# Shaping a minibinder against a MarR family regulator

An arginine projected from one of the target's helices into the middle of the binding site, with a tryptophan to one side and a row of basic residues to the other. This target was a DNA-binding MarR family transcriptional regulator from Actinocorallia, and the binder was a 75-residue minibinder. All structures and outcomes here were computed, and remain plausible but untested predictions.

Target sequence: MSSKLETMTRWLSDQEQRAWRGLMDLHAELWSAVARDLQANSGLSQGDYAILACLSEAPGRRQRVTELAQTIRWERSRLSHQLSRMEKRGLVVRTECPEDARGAFAEITPDGLTVITAAAPEHVASVRRHLFDALTPEQVEALAEISAAVLDGLRQSSSAGMNGST

Starting binder: MKKYYDQVIEALSNKDYKKAEEVLEEMKDKDPDEYEVLKELYEMAKEEGYSNVFYLQEVYFDILFDYLRRKREEQ

The binder faced the target with helix 3, helix 4 and the loop between them. Each candidate was compared with the baseline, meaning the best design so far.

## 1. F54S and D62Q

After F54S and D62Q, the binder was predicted to hold the target far more loosely than the baseline did. No reliable pose emerged. Both positions lay on helix 4: Phe54 had rested against the target's Met24 and His27, while Asp62 had formed a salt bridge with target Arg78 and hydrogen bonds to Ser45 and the Gly47 backbone. Serine removed a ring and glutamine a charge, and either loss could have been responsible.

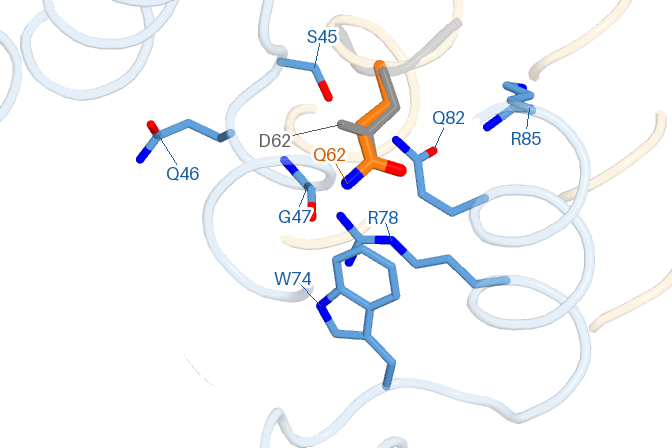
D62Q laid onto the earlier pose near target Ser45, Gly47 and Arg78, with the old side chain gray, the new one orange and target residues blue. Each close-up shows one of several predicted models, with close polar atoms joined by dashes; some don't hold up in repeat predictions, and the text doesn't count them.

## 2. F65V and Y at position 66 (D66Y)

F65V and D66Y, both in helix 4, strengthened predicted binding. The smaller Val65 gave up target Ala35 and Arg36, kept Gln39 and Ser45, and gained Leu44. Asp66 had touched only target Arg85, whereas Tyr66 also lay against Lys88 and Arg89. An aromatic ring can pack along such long basic side chains, which may have outweighed a few contacts lost elsewhere. Both mutations entered the baseline.

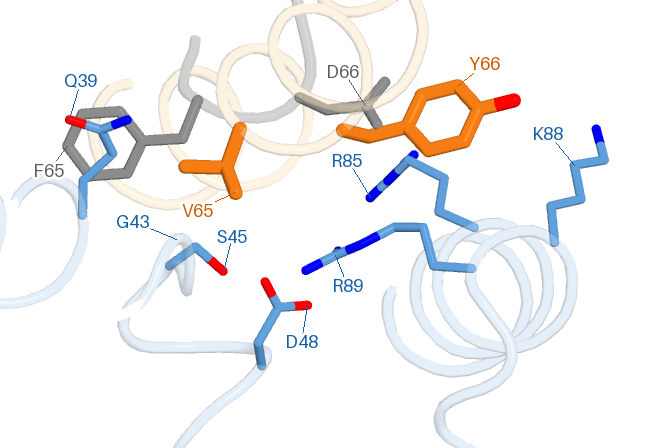
F65V and D66Y near target Gln39, Ser45, Arg85, Lys88 and Arg89.

## 3. E48S and Y50W

One would expect the E48S and Y50W candidate to bind far more weakly than the baseline. Glu48 in helix 3 and Tyr50 in the loop had each hydrogen-bonded to target Ser77. Serine may have been too short, or tryptophan too bulky, but without a dependable pose the cause stayed open.

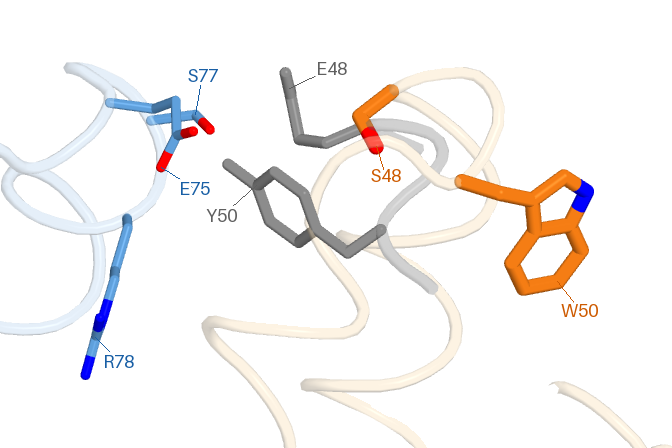
E48S and Y50W laid onto the earlier pose beside target Glu75, Ser77 and Arg78.

## 4. E47I and E58D

E47I with E58D raised the prospect of a large loss in predicted affinity. In helix 3, Glu47 had only grazed target His81, and Ile47 found no steady partner. In helix 4, Asp58 gained a hydrogen bond to target Trp31 but lost the salt bridge that Glu58 had made with Arg78, suggesting that the acid needed its full length. The binder's Tyr50 also lost its hydrogen bond to target Ser77.

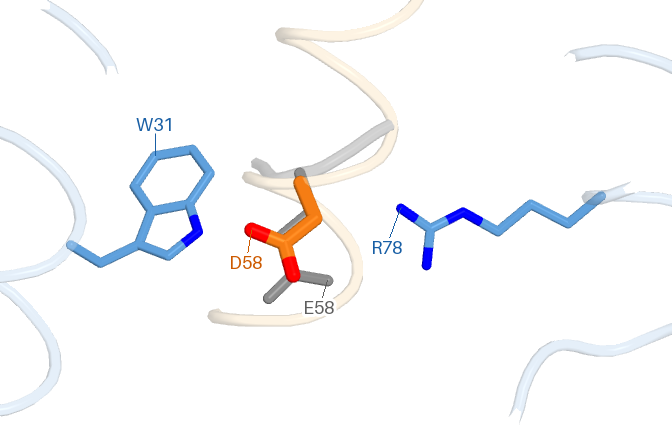
E58D with target Trp31 and Arg78.

## 5. Y66R and L68V

In the Y66R and L68V candidate, the modelled association was far weaker than in the baseline, with no convincing pose. Leu68, on helix 4, had merely brushed target Gln39. The likelier cause was therefore Arg66, which put a positive charge where tyrosine had packed against the target's positive Arg85, Lys88 and Arg89.

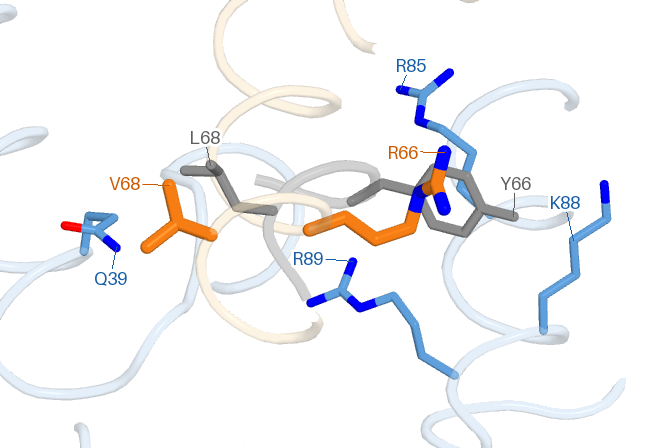
Y66R and L68V with target Gln39, Arg85, Lys88 and Arg89.

## 6. E48D and F61N

Of the baseline and the E48D and F61N candidate, the better predicted binder was the candidate. Asp48 kept the hydrogen bond to target Ser77. On helix 4, Phe61 had covered target Trp31, Ala35, Gln39 and Ser45, while Asn61 touched only Trp31. Elsewhere, the binder's Glu47 gained a hydrogen bond to target His81 and Tyr50 lost one to Ser77. These contacts did not readily explain the gain. Both mutations were carried forward.

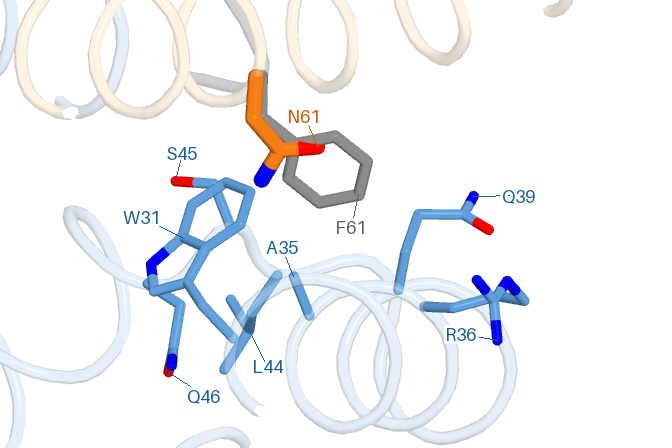
F61N near target Trp31, Ala35, Gln39 and Ser45.

## 7. V65A and Y66E

After V65A and Y66E, the predicted grip on the target was much looser than the baseline's. Ala65 reached only target Ser45, losing Gln39 and Leu44. Glu66 formed a salt bridge with target Arg89 but left Lys88, and the binder's Glu47 lost its bond to His81. The new charge pair apparently could not compensate for the reduced packing.

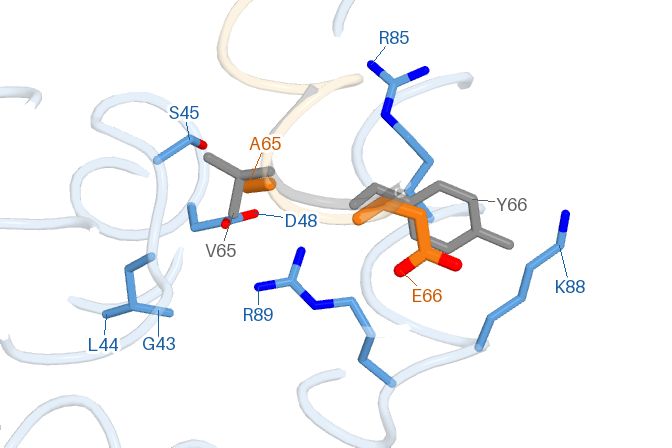
V65A and Y66E near target Leu44, Ser45, Arg85, Lys88 and Arg89.

## 8. E58K and R69L

E58K and R69L greatly weakened computed binding and left no trustworthy pose. Leu69, on helix 4, removed a positive charge from beside target Arg89, which seemed unlikely to hurt. Lys58, however, reversed the charge that had paired with target Arg78, making repulsion there the more plausible explanation.

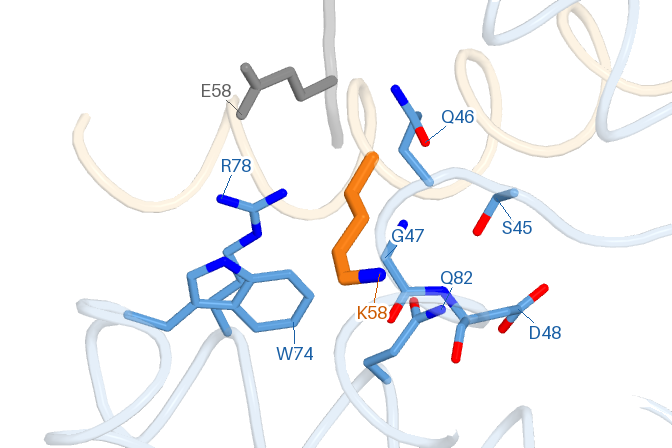
E58K laid onto the earlier pose near target Ser45, Trp74 and Arg78.

## 9. M44I and R69W

With M44I and R69W, one would expect tighter binding than the baseline offered. On helix 3, Met44 had packed against target Arg78 and His81, and Ile44 kept only His81. Trp69 still lay against target Arg89, but without the like charge that Arg69 had carried, a possible source of the gain. The binder's Tyr50 also picked up a hydrogen bond and packing with target Glu75. This candidate became the baseline.

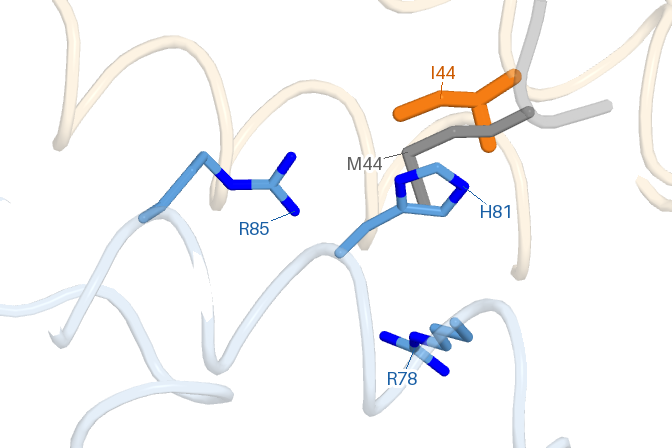
M44I beside target Arg78, His81 and Arg85.

## 10. Y50Q

Y50Q signalled a gain in predicted affinity. Gln50 preserved the loop's hydrogen bond to target Glu75 while shedding the ring's packing. The binder's Ile44 now reached target Arg78 and Glu47 reached Ser77, although Asp48 came near the like-charged Glu75. A slimmer loop residue may have let helix 3 settle closer. The mutation was kept and, having been made alone, could be credited with the gain.

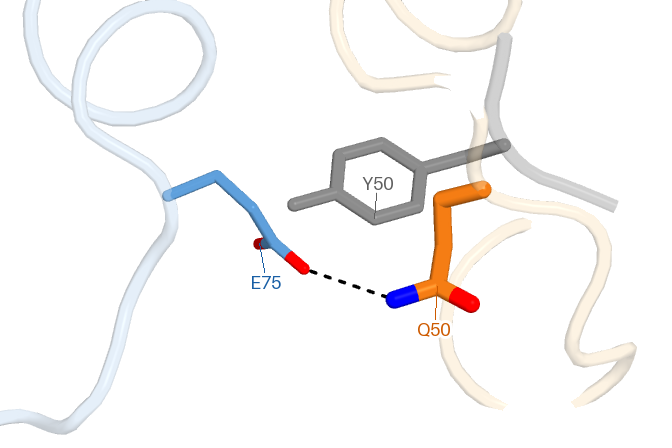
Y50Q beside target Glu75.

## 11. E40Y and D48E

In the E40Y and D48E candidate, predicted binding was weaker than in the baseline. On helix 3, Tyr40 replaced Glu40's salt bridge to target Arg85 with a hydrogen bond and packing. Glu48 made the same contacts as Asp48, so the missing salt bridge was the more obvious suspect. The binder's Ile44 also slipped off target Arg78, and Tyr55 off Glu75.

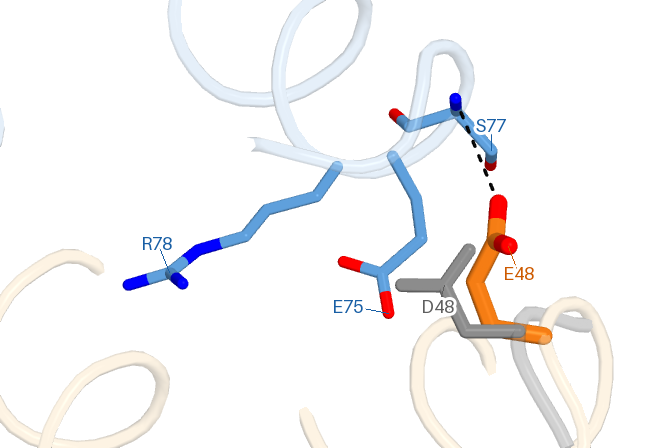
D48E near target Glu75, Ser77 and Arg78.

## 12. D48Q and W69E

Between the baseline and the D48Q and W69E candidate, the baseline was predicted to bind better. Gln48 removed the like charge near target Glu75 and still hydrogen-bonded to Ser77. Glu69 touched target Gly43 and Arg89 but formed no salt bridge. Losing the large ring, together with packing by the binder's Ile44, Glu47 and Tyr55, may have outweighed the better-matched charges.

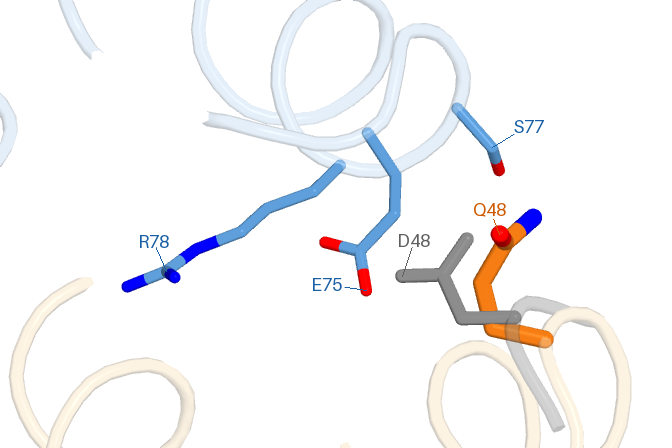
D48Q near target Glu75, Ser77 and Arg78.

## 13. E40K and N61G

After E40K and N61G, the binder was expected to hold on more loosely than the baseline. Lys40 lost the salt bridge to target Arg85 and only skimmed His81. Gly61 gave up the packing on target Trp31, and glycine also tends to destabilize helices. Either change could have contributed.

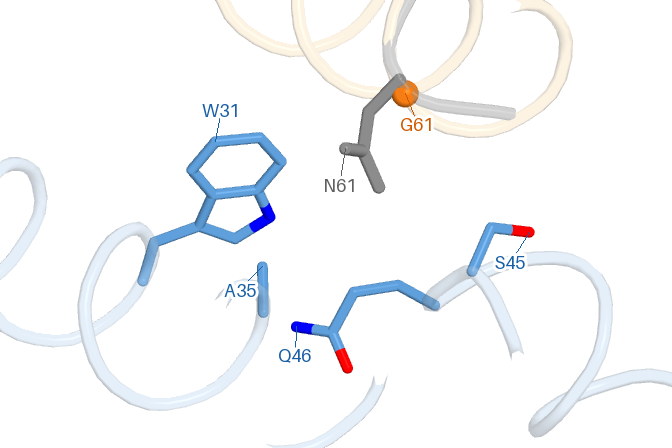
N61G near target Trp31, Ala35 and Ser45.

## 14. I63K

I63K, in helix 4, weakened modelled binding. Both side chains made only glancing contact with target Arg85, though the binder's Tyr55 lost its packing on Glu75. The contacts explained little, but an extra positive charge near the arginine may have been unfavorable.

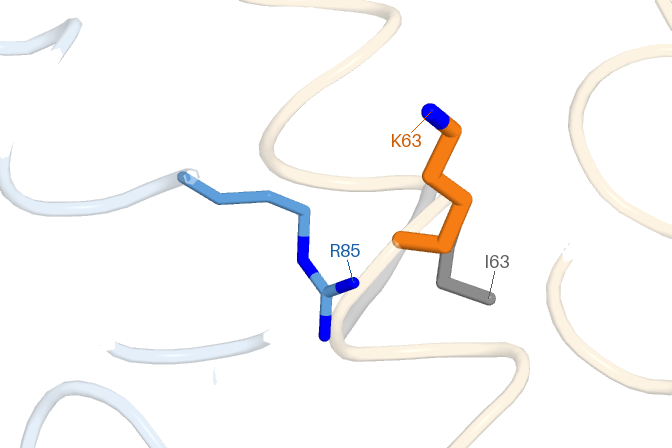
I63K beside target Arg85.

## 15. V65F and Y66D

One would expect V65F with Y66D, which restored both starting residues, to bind much more weakly than the baseline. Phe65 kept valine's partners and added target Gly43, while Asp66 retained Arg85 but lost Lys88 and Arg89. The binder's Asp62 also lost packing on target Ser45. As in candidate 7, an acid seemed a poor substitute for the tyrosine ring, although position 65 changed both times.

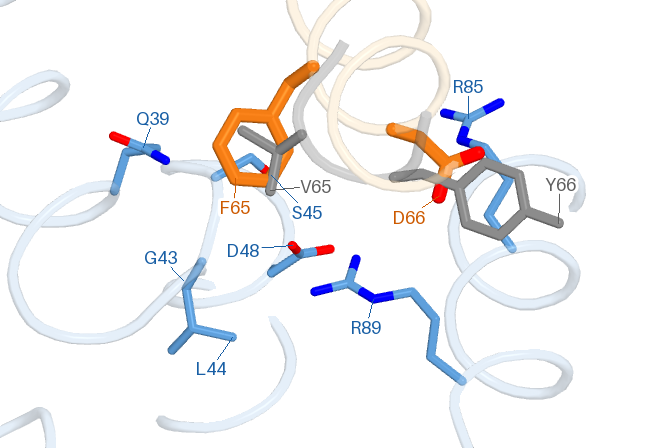
V65F and Y66D near target Gln39, Gly43, Leu44, Ser45, Arg85 and Arg89.

## 16. I44V and D62L

I44V with D62L pointed to a large drop in predicted affinity, and no pose could be assigned with confidence. Valine trimmed a side chain that had packed on target Arg78 and His81. Leucine was probably the costlier change, since it could supply neither Asp62's salt bridge to Arg78 nor its hydrogen bonds to Ser45 and Gly47.

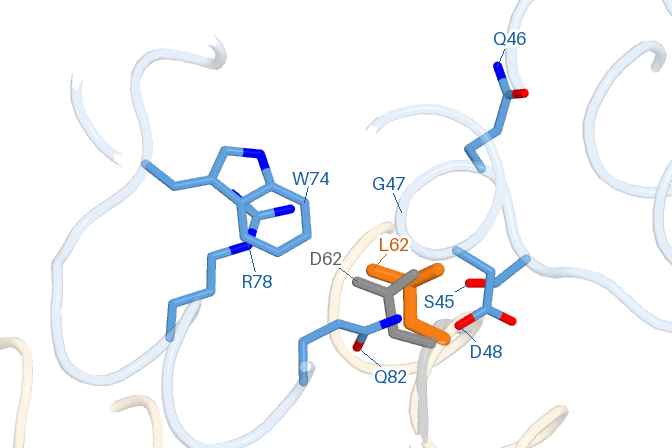
D62L laid onto the earlier pose near target Ser45, Gly47, Arg78 and Gln82.

## What the predictions favored

The best design was candidate 10, which carried M44I, E48D, Y50Q, F61N, F65V, D66Y and R69W. It had a confidently modelled interface and was predicted to bind far better than the starting design.

Final binder: MKKYYDQVIEALSNKDYKKAEEVLEEMKDKDPDEYEVLKELYEIAKEDGQSNVFYLQEVYNDILVYYLWRKREEQ

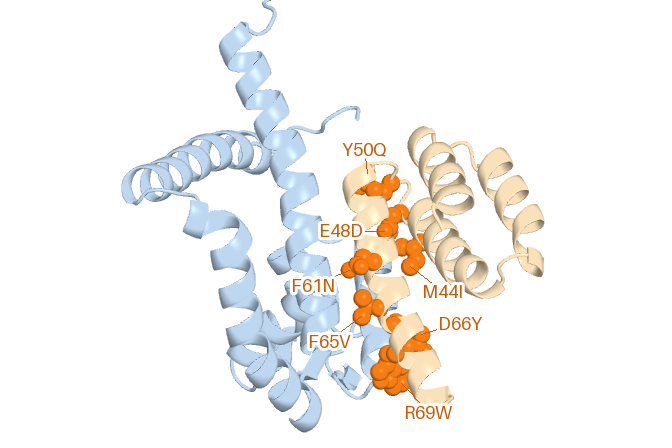
The final complex, with the target pale blue, the binder pale orange and side chains that differ from the start as orange spheres.

The predictions favored acids at the center: binder Glu58 and Asp62 against target Arg78, and Glu40 against Arg85. Every candidate that altered one of them fared worse, though always alongside a second mutation. Toward the end of helix 4, the favored side chains were aromatic, with Tyr66 and Trp69 lying along the target's basic patch of Arg85, Lys88 and Arg89.

Modest side chains sufficed at binder Ile44, Asn61 and Val65, while Phe54 and Tyr55 supplied packing on target His27, Glu75 and Arg78. Polar groups suited the edge, where binder Glu47, Asp48 and Gln50 hydrogen-bonded to target His81, Ser77 and Glu75, respectively. The predictions argued against placing positive charges near the target's arginines, shortening or neutralizing the central acids, and cutting packing residues down to alanine or glycine.